# Designing a minibinder for inositol-1-monophosphatase

The target is inositol-1-monophosphatase from Acidobacteriota.

Target sequence: MFNVTLGLERAGELVAGVIYDPIRQELFTAERGAGAYLNNRRIRVSDVQQLGDSLASTGFPSRKRHHNVNIHFYYQLAMASHGVRRTGSAAIDLAYVACGRLDFFWEFGLKPWDMAAGSLIVQEAGGRVSDMKGAPHSVTGSEHLLADNGALHGQVLEIFDEIFHGQFRATMPSIG

Starting binder: MELEEVIEFLIDYIEKLYSDERGKKKLPERAYVSLSNGEKEIIDFEAYRDDDDRIYITVKEVSS

The two are predicted to dock like this:
């Protein structure tokens, strides 16, 4: 992906964010308190209310395959949602949550530059951002992130909490 | 893109965002940057607006 991101911070607070996809010529922007925009048109998160109707995205740290806990999350959310995609860019996934092309996004092991602009853009589009345990998200402190349309926040966190405690809704399907 | 080019981009972007003289918004102090050439940085800086409403940035730390 050839995107460019910029997040600006003042006194620990994100105040402006930009994500630009030059291939699609899509410019996602937000200023705190001023809403989120795609190519200067106001955007908002989706209104999907049920996890079973939702479309999500996630990614995997390639260098940690043998310790990749996200495999457990991927399987459970793929079974619980309408589908899970992998775009290869956390920033693009966050932008897509903000404009309603995706309904939620989660990932482990993100760096501050992956999360800063997109976190603000999702929030300004009316969405929710937290870590995967529901705690307030910190661009430099959090090890994982959940971004969603708000309506799905609690439903997704419930599944995450179960997985963190070794409980899984979906089991190996019977092939017959 | 080199650090100097990133700083110039930051100055231009901040000037665009904070051009409203009436508001005199408090200036940012940290940028989280990812560029198409693969450069990814956290830039800590001090931004100052002079009497002519020009923005100056002094970089304090750059980290990856």
């Amino acid at each position: 992906m050839f995107n460019v991101t910029l997040g600006l911070e003042r006194a620990g607070e994100l105040v402006a964010g930009v994500i630009y996809d030059p291939i699609r010529q899509e410019l996602f922007t937000a200023e705190r308190g001023a809403g989120a925009y795609l190519n200067n048109r106001r955007i908002r998160v989706s209104d999907v209310q049920q996890l079973g109707d939702s479309l999500a995205s996630t990614g995997f740290p390639s260098r940690k395959r043998h310790h990749n806990v996200n495999i457990h999350f991927y399987y459970q959310l793929a079974m619980a949602s309408h589908g899970v995609r992998r775009t290869g860019s956390a920033a693009i996934d966050l932008a897509y949550v903000a404009c309603g092309r995706l309904d939620f996004f989660w990932e482990f092991g993100l760096k501050p530059w992956d999360m800063a602009a997109g976190s603000l853009i999702v929030q300004e589009a009316g969405g929710r951002v937290s870590d995967m345990k529901g705690a307030p998200h910190s661009v430099t402190g959090s090890e994982h992130l959940l971004a969603d349309n708000g309506a799905l926040h609690g439903q997704v966190l419930e599944i995450f909490d179960e997985i963190f405690h070794g409980q899984f809704r979906a089991t190996m399907p019977s092939i017959g | 893109m080199e650090l100097e080019e990133v700083i110039e981009f930051l100055i231009d972007y901040i000037e665009k965002l904070y051009s409203d003289e009436r508001g005199k918004k408090k200036l940012p102090e940290r940028a989280y940057v990812s560029l198409s050439n693969g450069e990814k940085e956290i830039i800590d800086f001090e931004a100052y607006r002079d009497d002519d409403d020009r923005i100056y940035i002094t970089v304090k730390e750059v980290s990856s």

Every structure and binding effect here is a computed prediction, plausible but unmeasured.

## The binder's first strand and adjoining loop

Q: The starting binder is the first template, meaning the best design so far. Its Glu29 pairs backbones with target Glu9 and salt-bridges target Arg10, while its Ser34 pairs with target Thr5. What does Glu29Tyr+Ser34Ile do?

A: It is predicted to be strongly deleterious, so the template stays. The variant cannot be placed reliably on the target, which leaves the cause unclear.

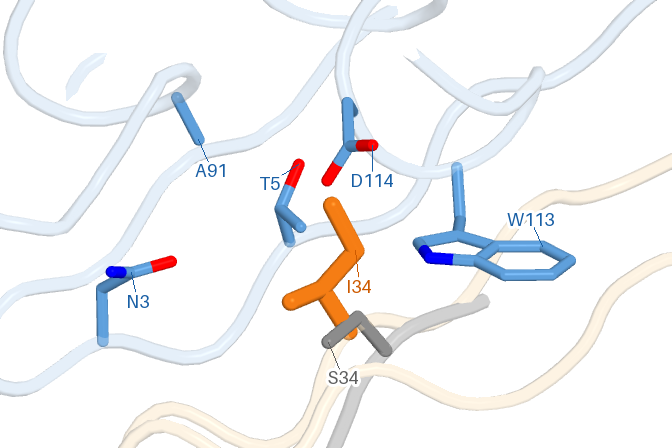
Ser34Ile near target Thr5 and Trp113, with the old side chain gray, the new one orange and target residues blue. Dashes in these pictures mark polar contacts in a single prediction; the discussion ignores those that don't recur across predictions.

Q: Binder Ser36 grazes target Phe2, Asn3 and Val4. How does Ser34Ile+Ser36Gly fare?

A: The pair is expected to hurt badly, and no dependable binding mode emerges. Ser34Ile is common to both variants so far, but is not tested alone.

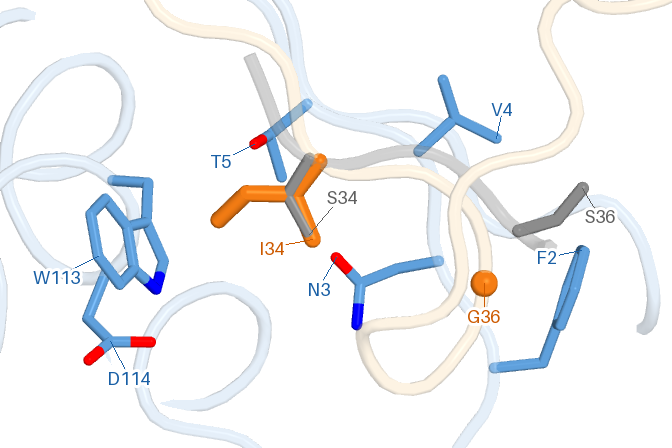
Ser34Ile+Ser36Gly beside target Phe2 through Thr5.

Q: What about Glu29Tyr+Ser34Ile+Ser36Gly, changing the partners of target Arg10, Thr5 and Phe2 together?

A: This is predicted to destabilize the complex greatly. Its placement is uncertain, and neither earlier pair is rescued.

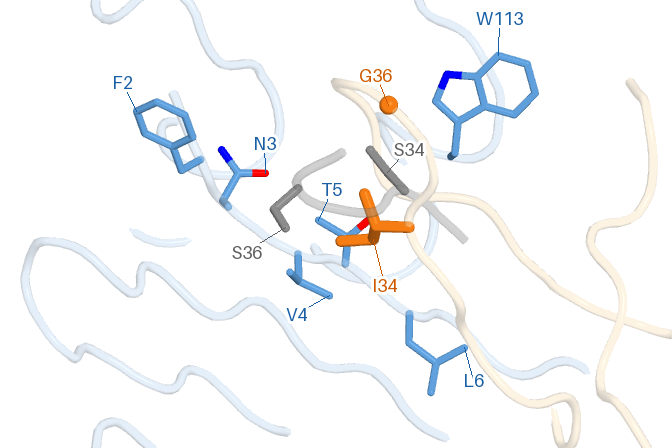
Ser34Ile+Ser36Gly near target Phe2 and Thr5, overlaid on the template's pose.

## The helix and neighboring strands

Q: Binder Leu17 rests on target Glu31, Pro28 on target Leu8, and Ile42 on target Pro112 and Trp113. What follows from Leu17Arg+Pro28Leu+Ile42Ala?

A: A strongly deleterious effect is predicted, with no trustworthy complex. Alanine may be too small to cover the target's two rings, though any of the mutations could be responsible.

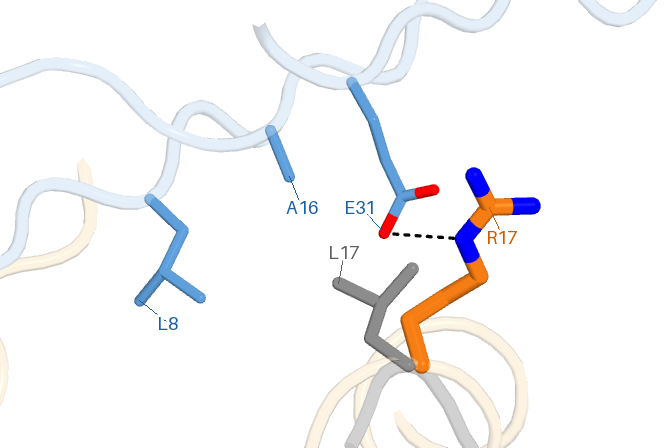
Leu17Arg near target Leu8, Ala16 and Glu31.

Q: Binder Tyr13 covers target Leu6, Leu8 and Val18, Leu27's backbone bonds to target Arg10, and Leu35 brushes target Asn3 and Val4. How does Tyr13Leu+Leu27Asn+Leu35Phe compare?

A: It is expected to hurt considerably, leaving the binding mode unresolved. Perhaps leucine cannot span the hydrophobic patch as the ring does.

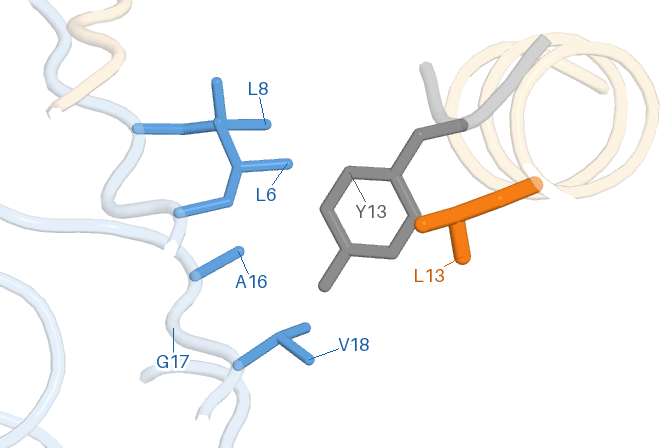
Tyr13Leu near target Leu6, Leu8 and Val18, overlaid on the template's pose.

Q: Leu17Lys+Ser34Ile alters the residues facing target Glu31 and Thr5. What happens?

A: Marked destabilization is predicted. Lysine could in principle pair with the glutamate, but no reliable structure supports that.

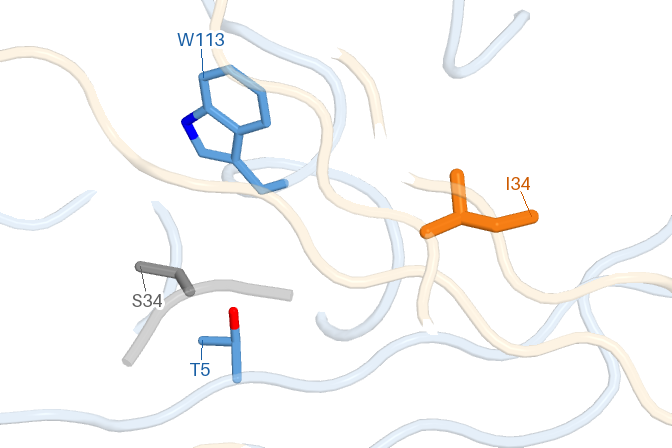
Ser34Ile beside target Thr5 and Trp113, overlaid on the template's pose.

Q: What about Leu17Ile+Pro28Lys+Glu29Asp, at the contacts with target Glu31, Leu8 and Arg10, respectively?

A: The set is predicted to be highly deleterious, with no settled placement. Two mutations are conservative, but lysine may be a poor neighbor for the nonpolar target Leu8.

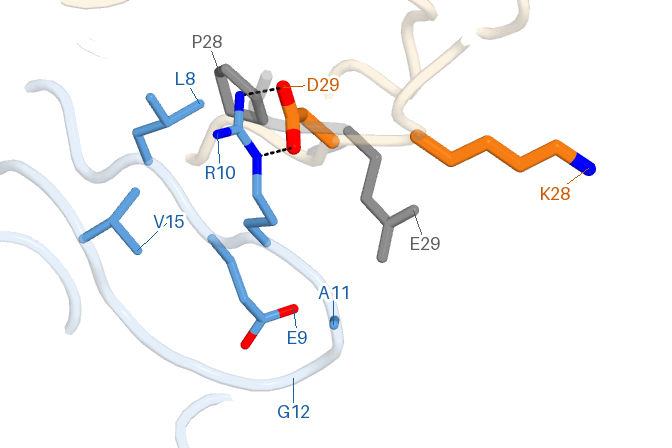
Pro28Lys+Glu29Asp along target Leu8 through Ala11.

Q: Binder Tyr13 lies on target leucines, Ala31 skims target Leu6 through Leu8, and Glu41 grazes target Trp113. What does Tyr13Arg+Ala31Val+Glu41Ser do?

A: It is expected to hurt severely, and the model finds no convincing arrangement. Burying arginine's charge against leucines is one plausible cost.

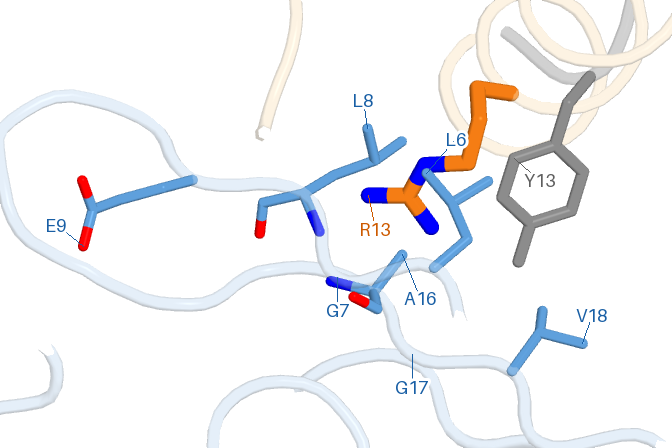
Tyr13Arg near target Leu6, Leu8 and Val18, overlaid on the template's pose.

Q: Binder Phe9 meets target Leu6, Tyr18 lightly touches target Val15, and Lys40 lies against target Trp113. How does Phe9Leu+Tyr18Glu+Lys40Thr fare?

A: The complex is predicted to be greatly destabilized and its geometry is uncertain. All three side chains shrink, possibly sacrificing nonpolar packing.

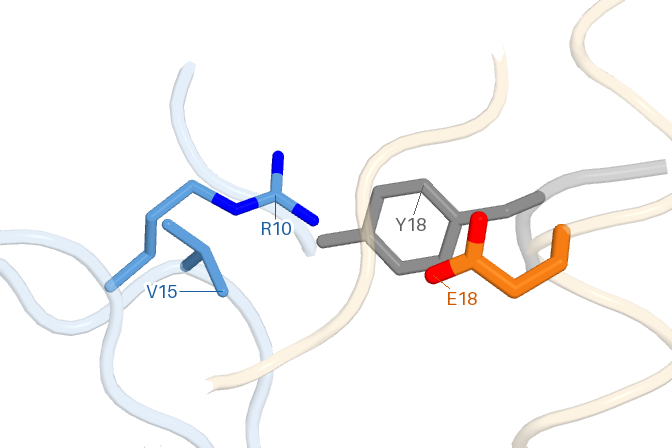
Tyr18Glu near target Arg10 and Val15.

Q: Binder Leu17 touches target Glu31, while Glu29 and Arg30 form salt bridges with target Arg10 and Glu9, respectively. What follows from Leu17Trp+Glu29Lys+Arg30Tyr?

A: This is predicted to be very deleterious, with no credible docking. Neither salt bridge can survive, and Lys29 may repel target Arg10.

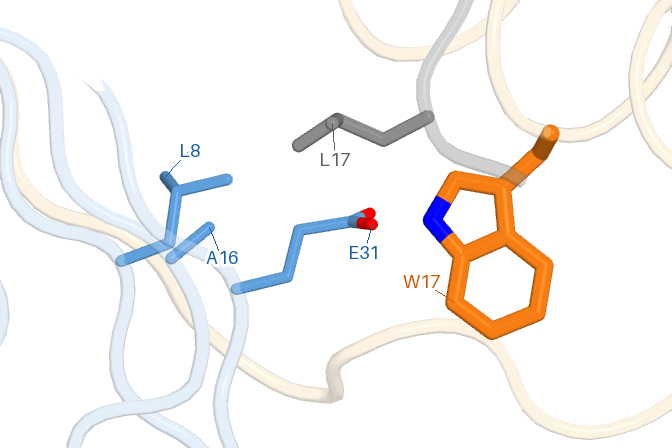
Leu17Trp near target Leu8, Ala16 and Glu31, overlaid on the template's pose.

## Along the paired strands

Q: Binder Pro28 sits on target Leu8, and Ser34 pairs with target Thr5. What does Pro28Leu+Ser34Ile do?

A: It is expected to hurt substantially, so the starting binder remains the template. No dependable contacts are available to explain why.

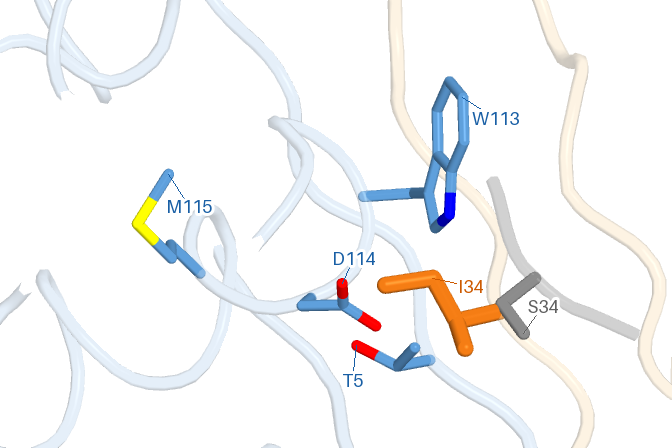
Ser34Ile near target Thr5, Trp113 and Asp114.

Q: And Pro28Leu+Glu29Tyr+Ser34Ile, which also replaces the salt-bridge partner of target Arg10?

A: It is predicted to stabilize the complex greatly and becomes the template. Leu28 forms a backbone hydrogen bond with target Ala11, and Tyr29 lies against target Leu8 and Arg10. Ile34 keeps its backbone bonds to target Thr5 while packing against that residue and target Trp113.

Elsewhere, binder Glu21 takes over the salt bridge to target Arg10. Binder Tyr13 leaves target Leu6, reaches target Ala16 and hydrogen-bonds to target Glu31, which binder Leu17 no longer covers.

The mutations appear to cooperate, since Ser34Ile with either partner alone is predicted to hurt. Plausibly, replacing proline supplies a backbone NH for strand pairing, while tyrosine inherits proline's place on target Leu8.

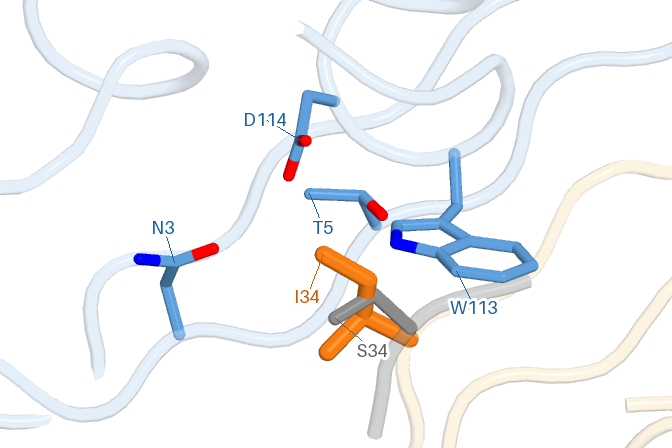
Ser34Ile beside target Thr5 and Trp113.

Q: In this template, binder Leu27 leans on target Arg10, Leu28 bonds to target Ala11, and Tyr29 covers target Leu8 and Arg10. How does Leu27Gln+Leu28Met+Tyr29Phe compare?

A: It is predicted to be strongly deleterious. Phe29 keeps tyrosine's packing, but Gln27 and Met28 only graze the target. The binder's Glu21 salt bridge and Tyr13 hydrogen bond also disappear. New contacts, including binder Lys16 with target Glu31, apparently cannot offset these losses.

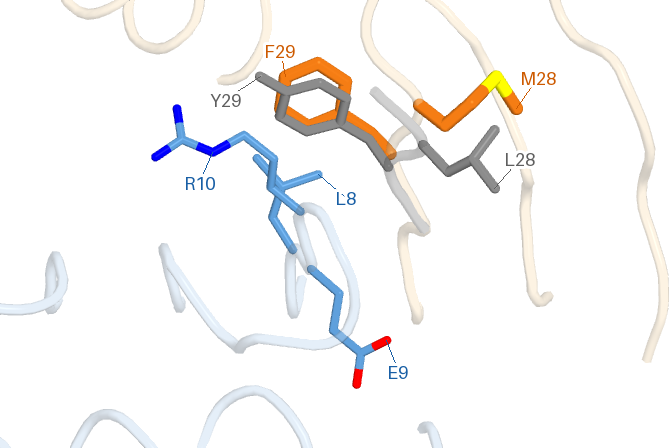
Leu28Met+Tyr29Phe beside target Leu8, Glu9 and Arg10.

Q: Binder Tyr29 covers target Leu8 and Arg10, Arg30 pairs backbones with target Glu9, and Lys40 rests on target Trp113. What about Tyr29Glu+Arg30Lys+Lys40Met?

A: Severe destabilization is predicted, without a reliable complex. Restoring glutamate recreates the Leu28 and Ile34 combination that lacked Tyr29 earlier, consistent with the ring mattering here.

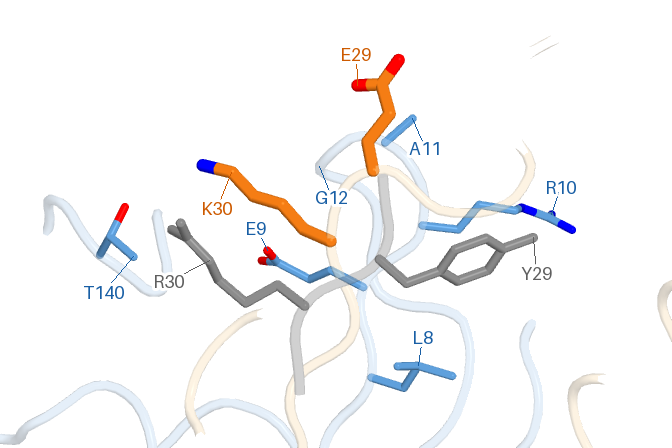
Tyr29Glu+Arg30Lys along target Leu8 through Ala11, overlaid on the template's pose.

Q: Binder Leu27 and Arg30 meet target Arg10 and Glu9, while Val33 brushes target Thr5, Leu6 and Trp113. What does Leu27Asn+Arg30Tyr+Val33Ala do?

A: It is expected to hurt greatly, and its position on the target is unresolved. Asparagine and alanine both favor strands less than the residues they replace, which may loosen the pairing.

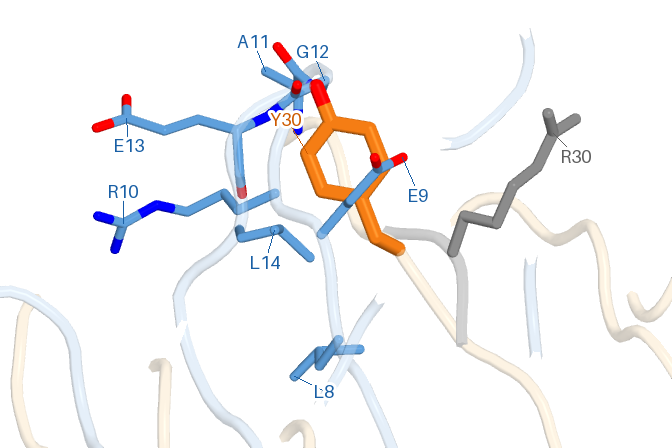
Arg30Tyr near target Glu9 and Arg10, overlaid on the template's pose.

Q: Binder Tyr13 bonds to target Glu31, Tyr29 covers target Leu8, and Arg30 pairs with target Glu9. How does Tyr13His+Tyr29Phe+Arg30Glu fare?

A: A highly deleterious effect is predicted, with no firm binding mode. Glu30 may repel target Glu9, and histidine may not reach target Glu31.

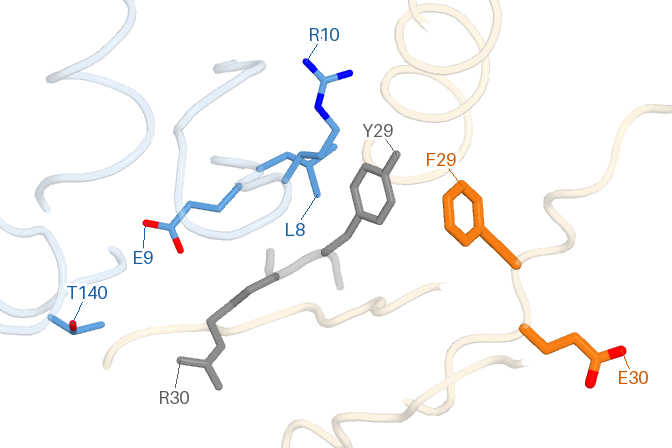
Tyr29Phe+Arg30Glu near target Leu8, Glu9 and Arg10, overlaid on the template's pose.

## The loop and second strand

Q: Binder Ser36 skims target Phe2 and Val4, while Glu41 has no lasting target contact. What follows from Ser36Gly+Glu41Tyr?

A: The pair is predicted to be beneficial and becomes the template. Gly36 gains a backbone hydrogen bond with target Phe2, while Tyr41 makes no steady contact. Glycine's flexibility may extend the pairing, though an indirect role for Tyr41 remains possible. Context seems to matter, since Ser36Gly does not rescue the early variants.

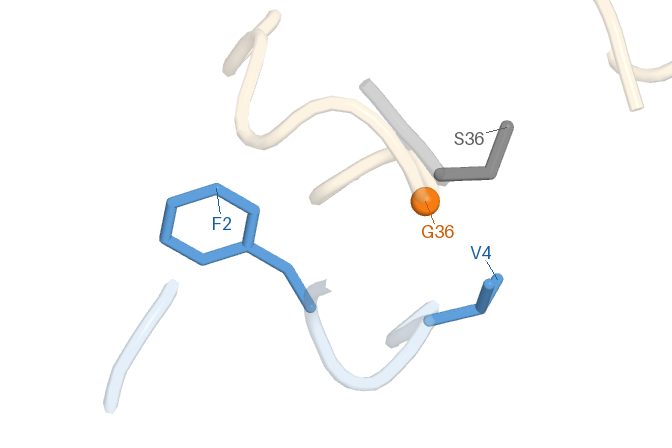
Ser36Gly beside target Phe2 and Val4.

Q: Binder Tyr29 covers target Leu8 and Arg10, and Ile42 touches target Trp113. Binder Tyr32 bonds to target Gly7 and Glu9 and nestles among target Pro112, Trp113, Ala116, Val139 and Thr140. What does Tyr29Asp+Tyr32Trp+Ile42Met do?

A: It is predicted to destabilize the complex, so the template stays. Trp32 retains tyrosine's contacts. Asp29 salt-bridges target Arg10 but leaves target Leu8, and Met42 slips off target Trp113. The backbone bonds from binder Leu28 and Gly36 also vanish. Lost packing and shorter pairing probably outweigh the new salt bridge.

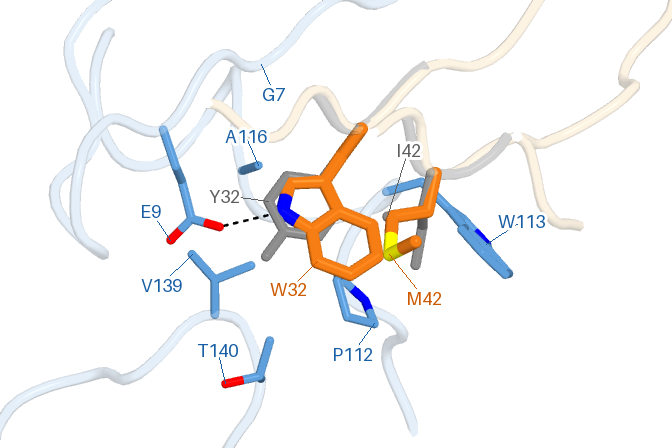
Tyr32Trp+Ile42Met near target Glu9, Pro112 and Trp113.

## What this target wants

The best design carries Pro28Leu+Glu29Tyr+Ser34Ile+Ser36Gly+Glu41Tyr. It is predicted to be far better than the start, with a confidently modelled interface.

Final binder: MELEEVIEFLIDYIEKLYSDERGKKKLLYRAYVILGNGEKYIIDFEAYRDDDDRIYITVKEVSS

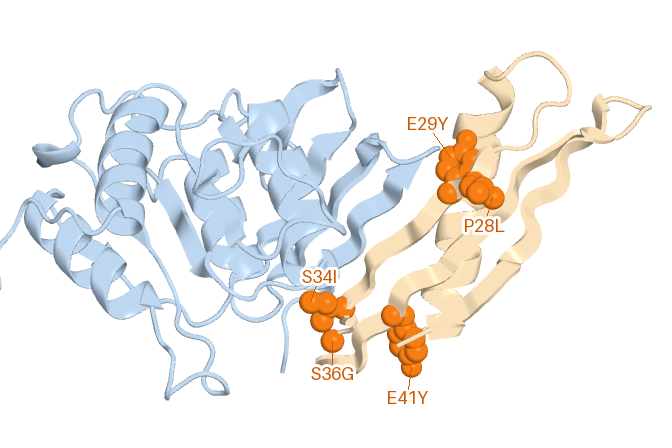
The whole final complex, with the target pale blue, the binder pale orange and side chains that differ from the start as orange spheres.

The predictions favor a long backbone pairing, joining binder positions 28, 30, 32, 34 and 36 to target Ala11, Glu9, Gly7, Thr5 and Phe2. Along it, they favor Leu28, Tyr29 and Ile34 together, an aromatic ring at 32 near target Pro112, and flexible glycine at 36.

Nonpolar packing surrounds this strand. Binder Phe9 and Leu10 cover target Leu6, while binder Tyr13, Ile14 and Tyr29 cover target Leu8. Binder Ile34, Lys40 and Ile42 rest on target Trp113. Polar support comes from binder Tyr13 at target Glu31 and binder Glu21 at target Arg10.

The predictions discourage replacing binder Tyr13 or Arg30, making position 27 polar, shrinking the side chains on target Trp113, or trading Tyr29 for an acid once Leu28 is present. Because every variant combines mutations, these warnings apply most firmly to the combinations tested.